A phenylalanine, with a tyrosine beside it, marks this binding site on a colicin immunity protein from Vibrio. The binder was an antibody Fv, altered in steps that each started from the best design so far, called the baseline. All structures and binding outcomes here came from computation, and none was measured.

Target sequence, possibly one domain of the protein: MGKLSKEQLIELANRFLNAESEEESSYLYNEFNKQFSHPDAANLFFYPENYNARKMGLSDYAPTVEEVIEIALRHKPIQL

Starting antibody: VH: EVTLKESGPALVKPTQTLTLTCTFSGFSLSASAISVGWIRQPPGKALEWLANIYRKNAKFYNPSLKNRLTISKDTSKNQVVLTMTNMDPVDTATYYCARIIGPAFAVWGQGTMVTVSS VL: DIQMTQSPSSLSASVGDRVTITCLASEDVSFGFAWYQQKPGKAPKLLIYAADSLQSGVPSRFSGSGSGTDYTLTISSLQPEDFATYYCQQSSLFSFTFGGGTKVEIK

Predicted structure:
Amino acid sequence: MGKLSKEQLIELANRFLNAESEEESSYLYNEFNKQFSHPDAANLFFYPENYNARKMGLSDYAPTVEEVIEIALRHKPIQL
Amino acid sequence: EVTLKESGPALVKPTQTLTLTCTFSGFSLSASAISVGWIRQPPGKALEWLANIYRKNAKFYNPSLKNRLTISKDTSKNQVVLTMTNMDPVDTATYYCARIIGPAFAVWGQGTMVTVSS
Amino acid sequence: DIQMTQSPSSLSASVGDRVTITCLASEDVSFGFAWYQQKPGKAPKLLIYAADSLQSGVPSRFSGSGSGTDYTLTISSLQPEDFATYYCQQSSLFSFTFGGGTKVEIK
Repeated sequence: MGKLSKEQLIELANRFLNAESEEESSYLYNEFNKQFSHPDAANLFFYPENYNARKMGLSDYAPTVEEVIEIALRHKPIQL
Repeated sequence: EVTLKESGPALVKPTQTLTLTCTFSGFSLSASAISVGWIRQPPGKALEWLANIYRKNAKFYNPSLKNRLTISKDTSKNQVVLTMTNMDPVDTATYYCARIIGPAFAVWGQGTMVTVSS
Repeated sequence: DIQMTQSPSSLSASVGDRVTITCLASEDVSFGFAWYQQKPGKAPKLLIYAADSLQSGVPSRFSGSGSGTDYTLTISSLQPEDFATYYCQQSSLFSFTFGGGTKVEIK
């Protein structure tokens, strides 16, 4: 269970995506990633999970904010 | 497929602000659906990356120029706009916009030459 | 910032020669590495993405290799239409950086 609701996660994602400076963008990138056990959830806005351009080619990748959040929330850490 | 075209002034005086527009057209894409970067090239010199704007509006700038650059989208006009303040003769270059797909500039505009002189 | 050192800055070769161009990054490249061809008076054209993947429509005599900090573009048999300047480019989430370019002249 995350500390933020889905609606709050969407709002945080939109703040990151609308950041106006490199400093604000870097800060919000890290704040978004802190919400998930996923190792780099914010990267999913730009590249698909386990991106490999050799296998996947250059293709349009255009997830919704909700799709990114759902992928990030489904990620489970390995339990030993 | 998406095509891109740069437009803006051919001549700018020192200290003025340059505004460049990248207009794109294509069968199935709009400003809200594409990611665009700006690159410049002084005559006879190397390519220099300026800024990127991603499809969801995230923006990143060349750190050496970040205080002078602003990138934005005008989705109503299918345009990406680059503004560069305090122009100097060393900023004389051809300015390109290009579509970002994955980690590469996959499709380039033809470029627009901007001369900065008195 | 990742610095890209591209070499040589220029070379002259004959049709049919094997040509090799290198780029060295100051740090490991994290997201991607690309090569571009630019002919005089024209915009650059993407040749290779992901270090070694050939863009559609690019002749198979072009190939790329490398990982980490060392990257190479090879033209296996130089053709007259390959007279151009070639640029490497690294990408990260936050920035893109080009090499200084290599001008290839045909004797």

Binder residues are marked heavy or light and numbered sequentially along each chain. Unmarked residues, such as that phenylalanine, F46, belong to the target.

## Step 1: Two aromatic rings

Heavy Y54→F / heavy F60→M changed two residues that rested against F46. The variant underperformed the baseline in silico and was dropped. It could not be placed reliably on the target, so contacts offered no explanation.

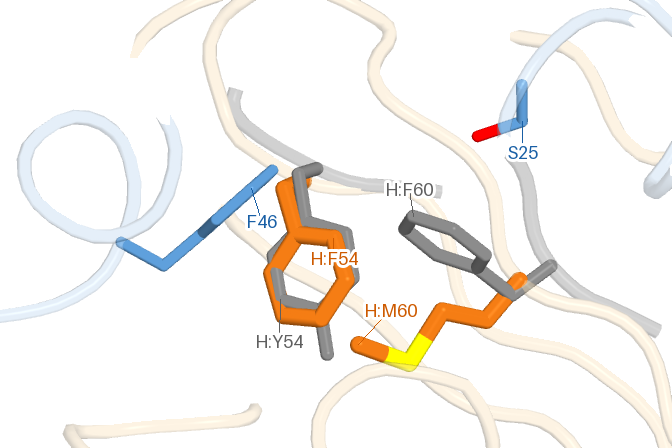
Heavy Y54→F / heavy F60→M near target S25 and F46, with old side chains gray, new ones orange and target residues blue. Each close-up shows one of several predicted models, with close polar atoms joined by dashes; the discussion ignores those that don't recur across predictions.

## Step 2: Around target L17

In heavy K56→Q / heavy A58→L, both original residues touched L17. The alanine also met F46 and shared a backbone hydrogen bond with L17. Predicted binding was stronger, and this became the baseline.

Heavy Q56 stayed against L17, while heavy L58 kept the backbone bond and packed against F16 and F46. The larger leucine may have filled this hydrophobic patch better, though neither replacement was tested alone.

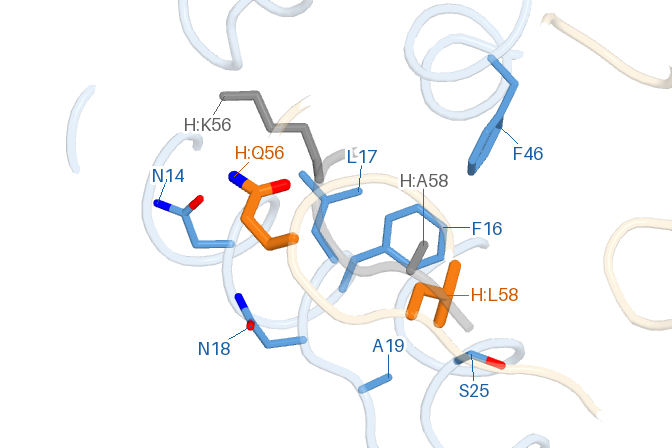
Heavy K56→Q / heavy A58→L beside target F16, L17, N18 and F46.

## Step 3: Two heavy-chain loops

Heavy A31→P / heavy F105→Y replaced residues with no lasting target contact. Predicted binding was essentially unchanged, so the baseline stood. The new residues made no regular contact either, which probably explains the tie.

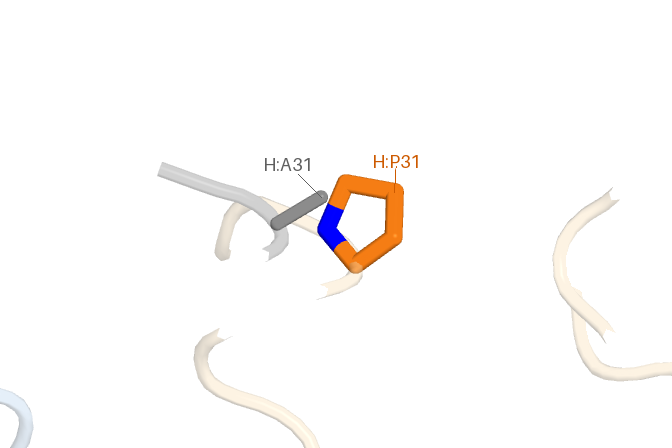
Heavy A31→P, with no target residue near enough to draw.

## Step 4: Introducing rings

Heavy L29→H / heavy Q56→F altered residues lying against A62 and L17, respectively. The variant scored level with the baseline and was not kept. Heavy H29 met D60 instead, and heavy F56 remained on L17, suggesting that the rings exchanged contacts without adding much.

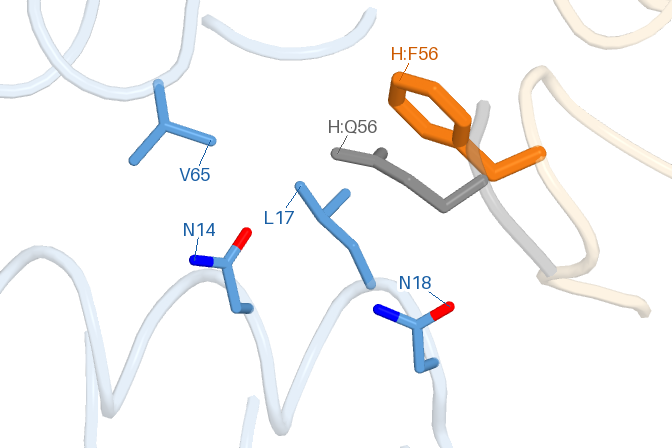
Heavy Q56→F near target N14, L17, N18 and V65.

## Step 5: Moving a positive charge

Next came heavy R55→I / light S30→G / light G32→K. The arginine had hydrogen-bonded to the backbone of F45 and P63, whereas neither light residue had a regular partner. The trio was predicted to strengthen binding greatly and became the baseline.

Heavy I55 settled against L17 and F45, and light K32 against Y47. Nearby, heavy Q56 gained a hydrogen bond to N14. Covering more nonpolar surface plausibly outweighed the arginine's lost bonds, but the credit belongs to the set.

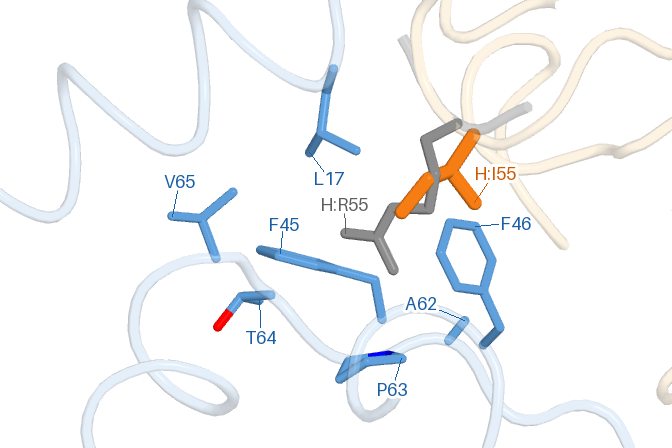
Heavy R55→I among target L17, F45, F46 and P63.

## Step 6: Heavy CDR2 and CDR3

In heavy L58→F / heavy K59→T / heavy P103→I, the leucine had nestled against F16, L17 and F46. The lysine had only grazed A19 and E22, and the proline Y47, Y51 and target L58. Predicted binding was far weaker, and the baseline stayed.

No dependable pose emerged. Phenylalanine might have crowded the patch, or losing proline might have loosened its loop.

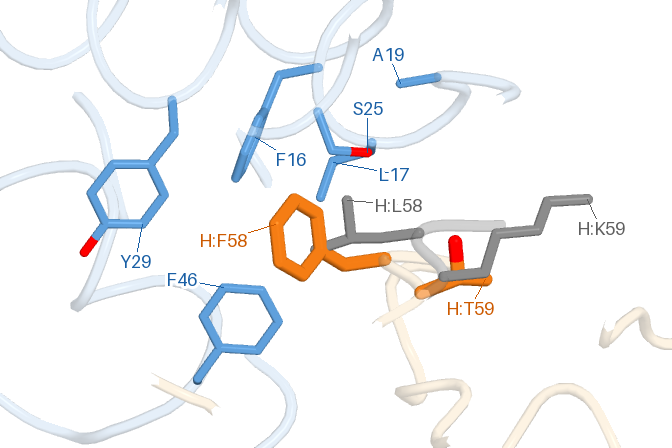
Heavy L58→F / heavy K59→T near target F16, L17, A19 and F46.

## Step 7: One ring out, another in

Light Y49→A / light L93→F changed a framework tyrosine lying on target A53, G57 and L58, and a leucine touching Y29 and F46. The pair scored below the baseline and was discarded.

Light F93 kept the leucine's partners, but light A49 lost the tyrosine's, and the salt bridge from light D52 to R54 disappeared. Uncovering that target loop was the likely cost.

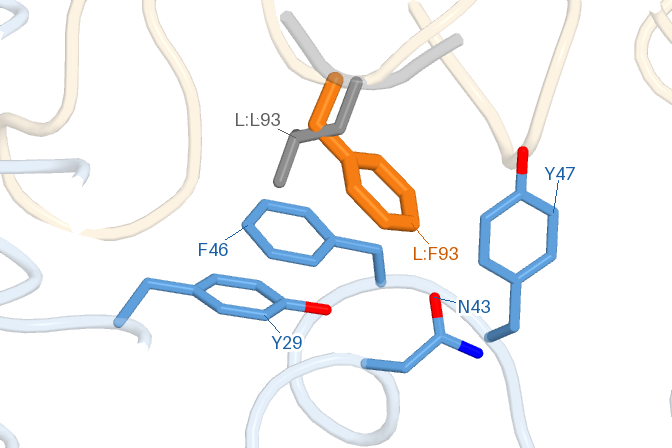
Light L93→F beside target Y29, N43, F46 and Y47.

## Step 8: Side chains of similar size

Before heavy L29→I / heavy Q56→M / light K32→R, the leucine touched D60 and A62, and the lysine Y47. The glutamine lay on L17 and hydrogen-bonded to N14 and N18. The combination was computed to be unfavorable and was set aside.

Heavy I29 kept its contacts, and light R32 bonded to N43. Heavy M56 still touched L17 but lacked the amide's hydrogen bonds. That may have mattered, although phenylalanine had been tolerated here on an earlier baseline.

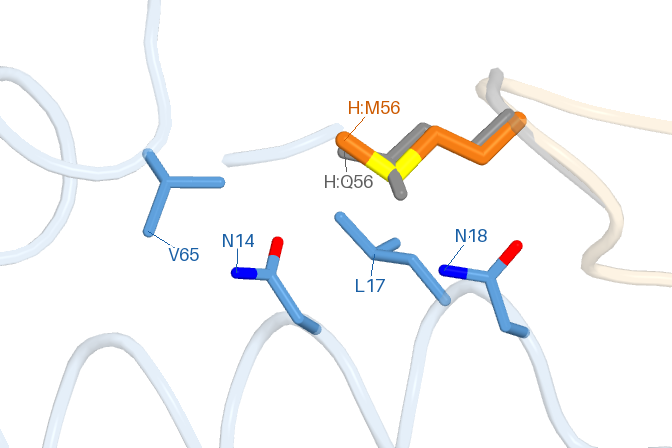
Heavy Q56→M near target N14, L17 and N18.

## Step 9: Shifting a hydroxyl

Heavy Y54→F / heavy I55→T replaced the tyrosine on F46 and the isoleucine on L17 and F45. The variant scored far below the baseline, which was retained.

Heavy F54 still met F46, but heavy T55 merely brushed L17, and heavy Q56 lost its bond to N14. A smaller, polar residue probably suited this hydrophobic spot poorly, though the missing tyrosine hydroxyl could also have contributed.

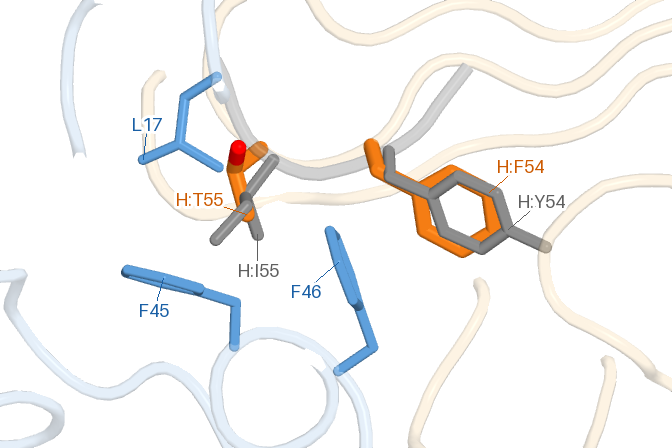
Heavy Y54→F / heavy I55→T beside target L17, F45 and F46.

## Step 10: Relocating a phenylalanine

In light F31→I / light S53→F, the phenylalanine had leaned on Y47 and Y51, while the serine skimmed A53 and R54. The prediction hardly moved, and the baseline stayed. Light I31 fell out of contact as light F53 reached R54, so loss and gain may have cancelled.

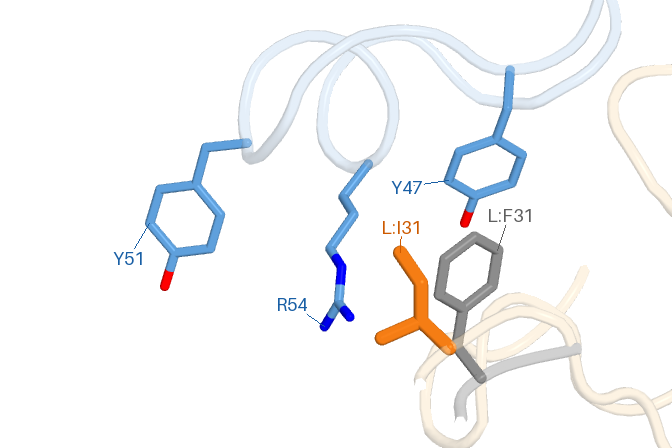
Light F31→I near target Y47, Y51 and R54.

## Step 11: An acid and two leucines

Heavy F60→E / light Y49→L / light S91→L followed. The phenylalanine had rested on E22 and S25, the tyrosine on target A53, G57 and L58, and the serine lightly on Y47. The set was predicted to weaken binding sharply and was rejected.

Heavy E60 lost contact, perhaps repelled by E22. Light L49 touched Y51 and A53 but left the rest of the tyrosine's patch. A backbone hydrogen bond between light L91 and Y47 apparently could not compensate.

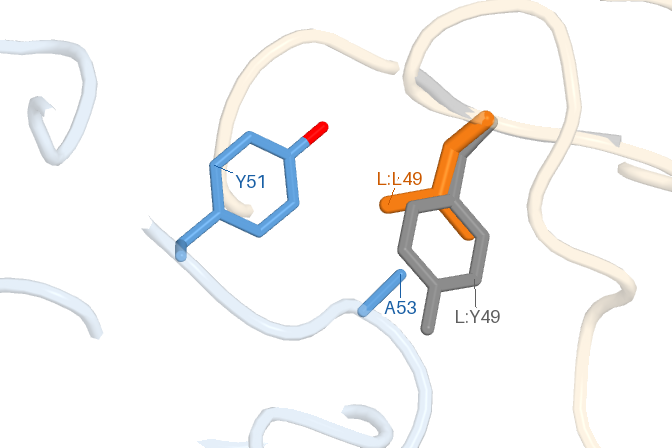
Light Y49→L near target Y51 and A53, with the old binder laid onto the new pose.

## Step 12: Around target L58

Light Y49→I / light Q55→R replaced the tyrosine covering target A53, G57 and L58 and a glutamine just reaching target L58. The pair underperformed in silico and was not adopted.

Light I49 kept the same partners, while light R55 found none. Isoleucine may cover the loop less well than a flat ring, but the contacts did not clearly explain the result.

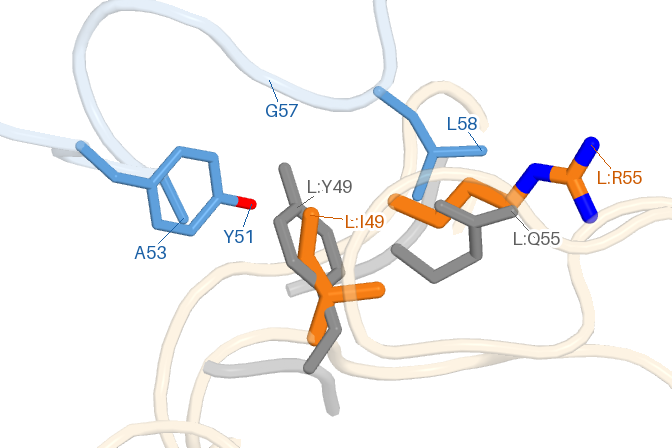
Light Y49→I / light Q55→R near target Y51, A53, G57 and L58.

## Step 13: An acid near target R54

Light Y49→I / light S53→E changed that tyrosine again, along with the serine skimming A53 and R54. Predicted binding was weaker, leaving the baseline in place.

Light I49 touched only target L58, and light E53 lay against R54 without forming a salt bridge. Every variant lacking light Y49 had underperformed, which points to the tyrosine without isolating it.

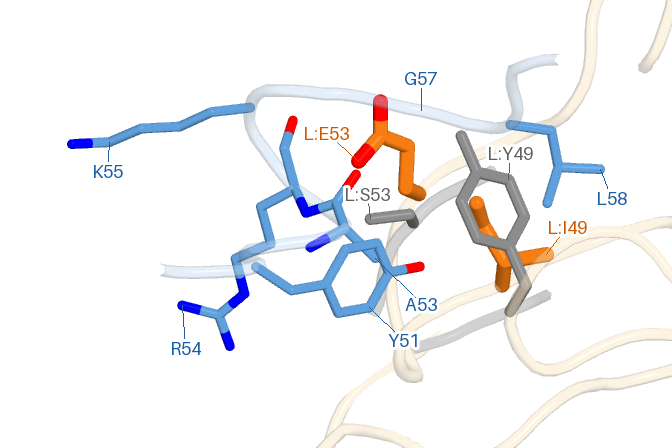
Light Y49→I / light S53→E beside target A53, R54, G57 and L58.

## Step 14: Larger nonpolar residues

In heavy A106→L / light D52→W, the alanine had grazed target L58 and the aspartate had formed a salt bridge with R54. The variant outperformed the baseline in silico and replaced it.

Light W52 packed against R54, possibly through the attraction between an aromatic ring and a cation. Heavy L106 still only grazed target L58, but heavy I101 gained D60 and Y61, and heavy G102 formed a backbone hydrogen bond with F46. Better seating of heavy CDR3 may therefore have helped too.

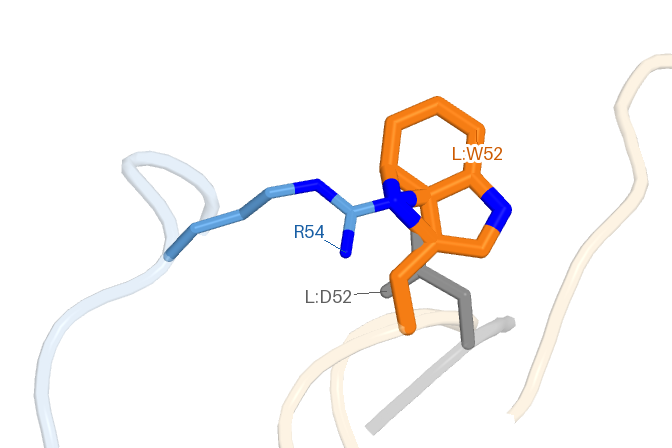
Light D52→W beside target R54.

## Step 15: Relocating a leucine

Heavy Q56→L / heavy L58→G removed the amide bonded to N14 and N18 and the side chain against F16, L17 and F46. This was computed to be strongly unfavorable and was dropped. The pose was uncertain, but leucine cannot make those side-chain bonds, and glycine would presumably leave the patch unfilled.

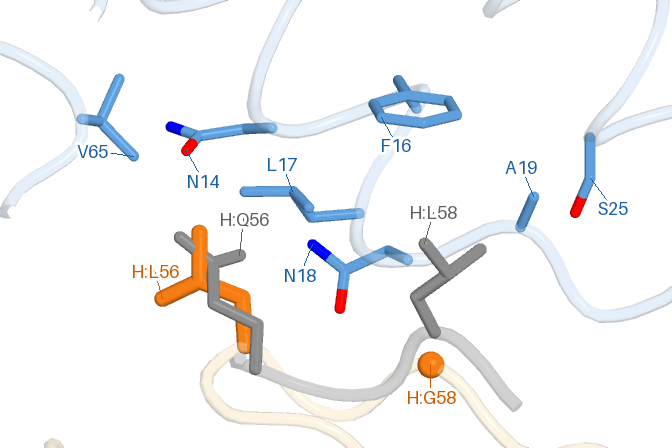
Heavy Q56→L / heavy L58→G near target N14, F16, L17 and N18.

## Step 16: Two aspartates

Heavy Q56→D / heavy G102→D changed the glutamine bonded to N14 and N18 and the glycine bonded to the F46 backbone. Predicted binding was much weaker, so the baseline held. No trustworthy placement was found. Burying charges against an already acidic target, or crowding the glycine's position, might have been responsible.

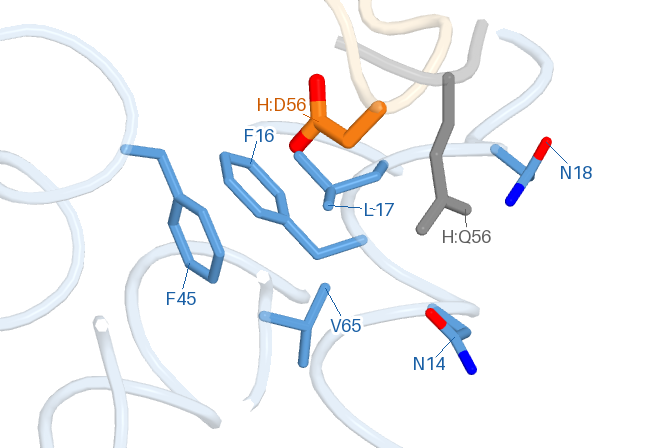
Heavy Q56→D near target N14, L17 and N18, with the variant laid onto the earlier design's pose.

## The resulting design

The best design came from step 14, with predicted binding far stronger than at the start. It carried heavy R55→I / K56→Q / A58→L / A106→L and light S30→G / G32→K / D52→W, and its interface was modelled with confidence.

Final antibody: VH: EVTLKESGPALVKPTQTLTLTCTFSGFSLSASAISVGWIRQPPGKALEWLANIYIQNLKFYNPSLKNRLTISKDTSKNQVVLTMTNMDPVDTATYYCARIIGPAFLVWGQGTMVTVSS VL: DIQMTQSPSSLSASVGDRVTITCLASEDVGFKFAWYQQKPGKAPKLLIYAAWSLQSGVPSRFSGSGSGTDYTLTISSLQPEDFATYYCQQSSLFSFTFGGGTKVEIK

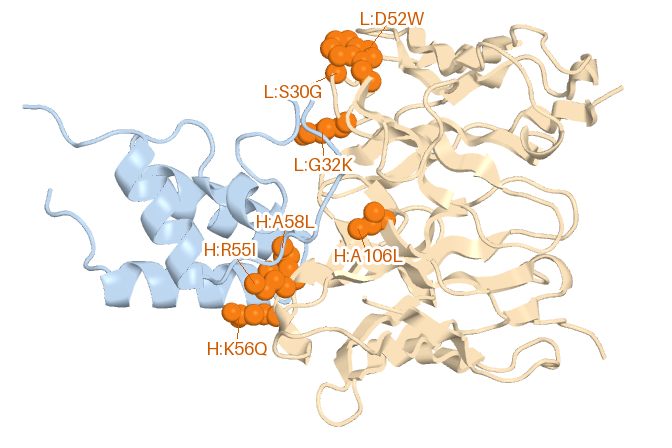
The final complex, with the target pale blue, the binder pale orange and side chains that differ from the start as orange spheres.

The predictions favored hydrophobic cover over F16, L17 and F46, supplied by aliphatic heavy I55 and heavy L58 alongside aromatic heavy Y54. Hydrogen bonds framed this patch, from the amide of heavy Q56 to N14 and N18, and between backbones from heavy L58 to L17 and heavy G102 to F46. Along the target loop they favored aromatics, with light Y49 on target G57 and L58 and light W52 on R54. Heavy R99 paired with D60 but was never varied.

Because replacements always came in groups, the cautions are inferences. The predictions argued against a small polar residue at heavy 55, glycine or a bulky ring at heavy 58, acids at heavy 56, 60 or 102, and giving up the tyrosines at heavy 54 and light 49.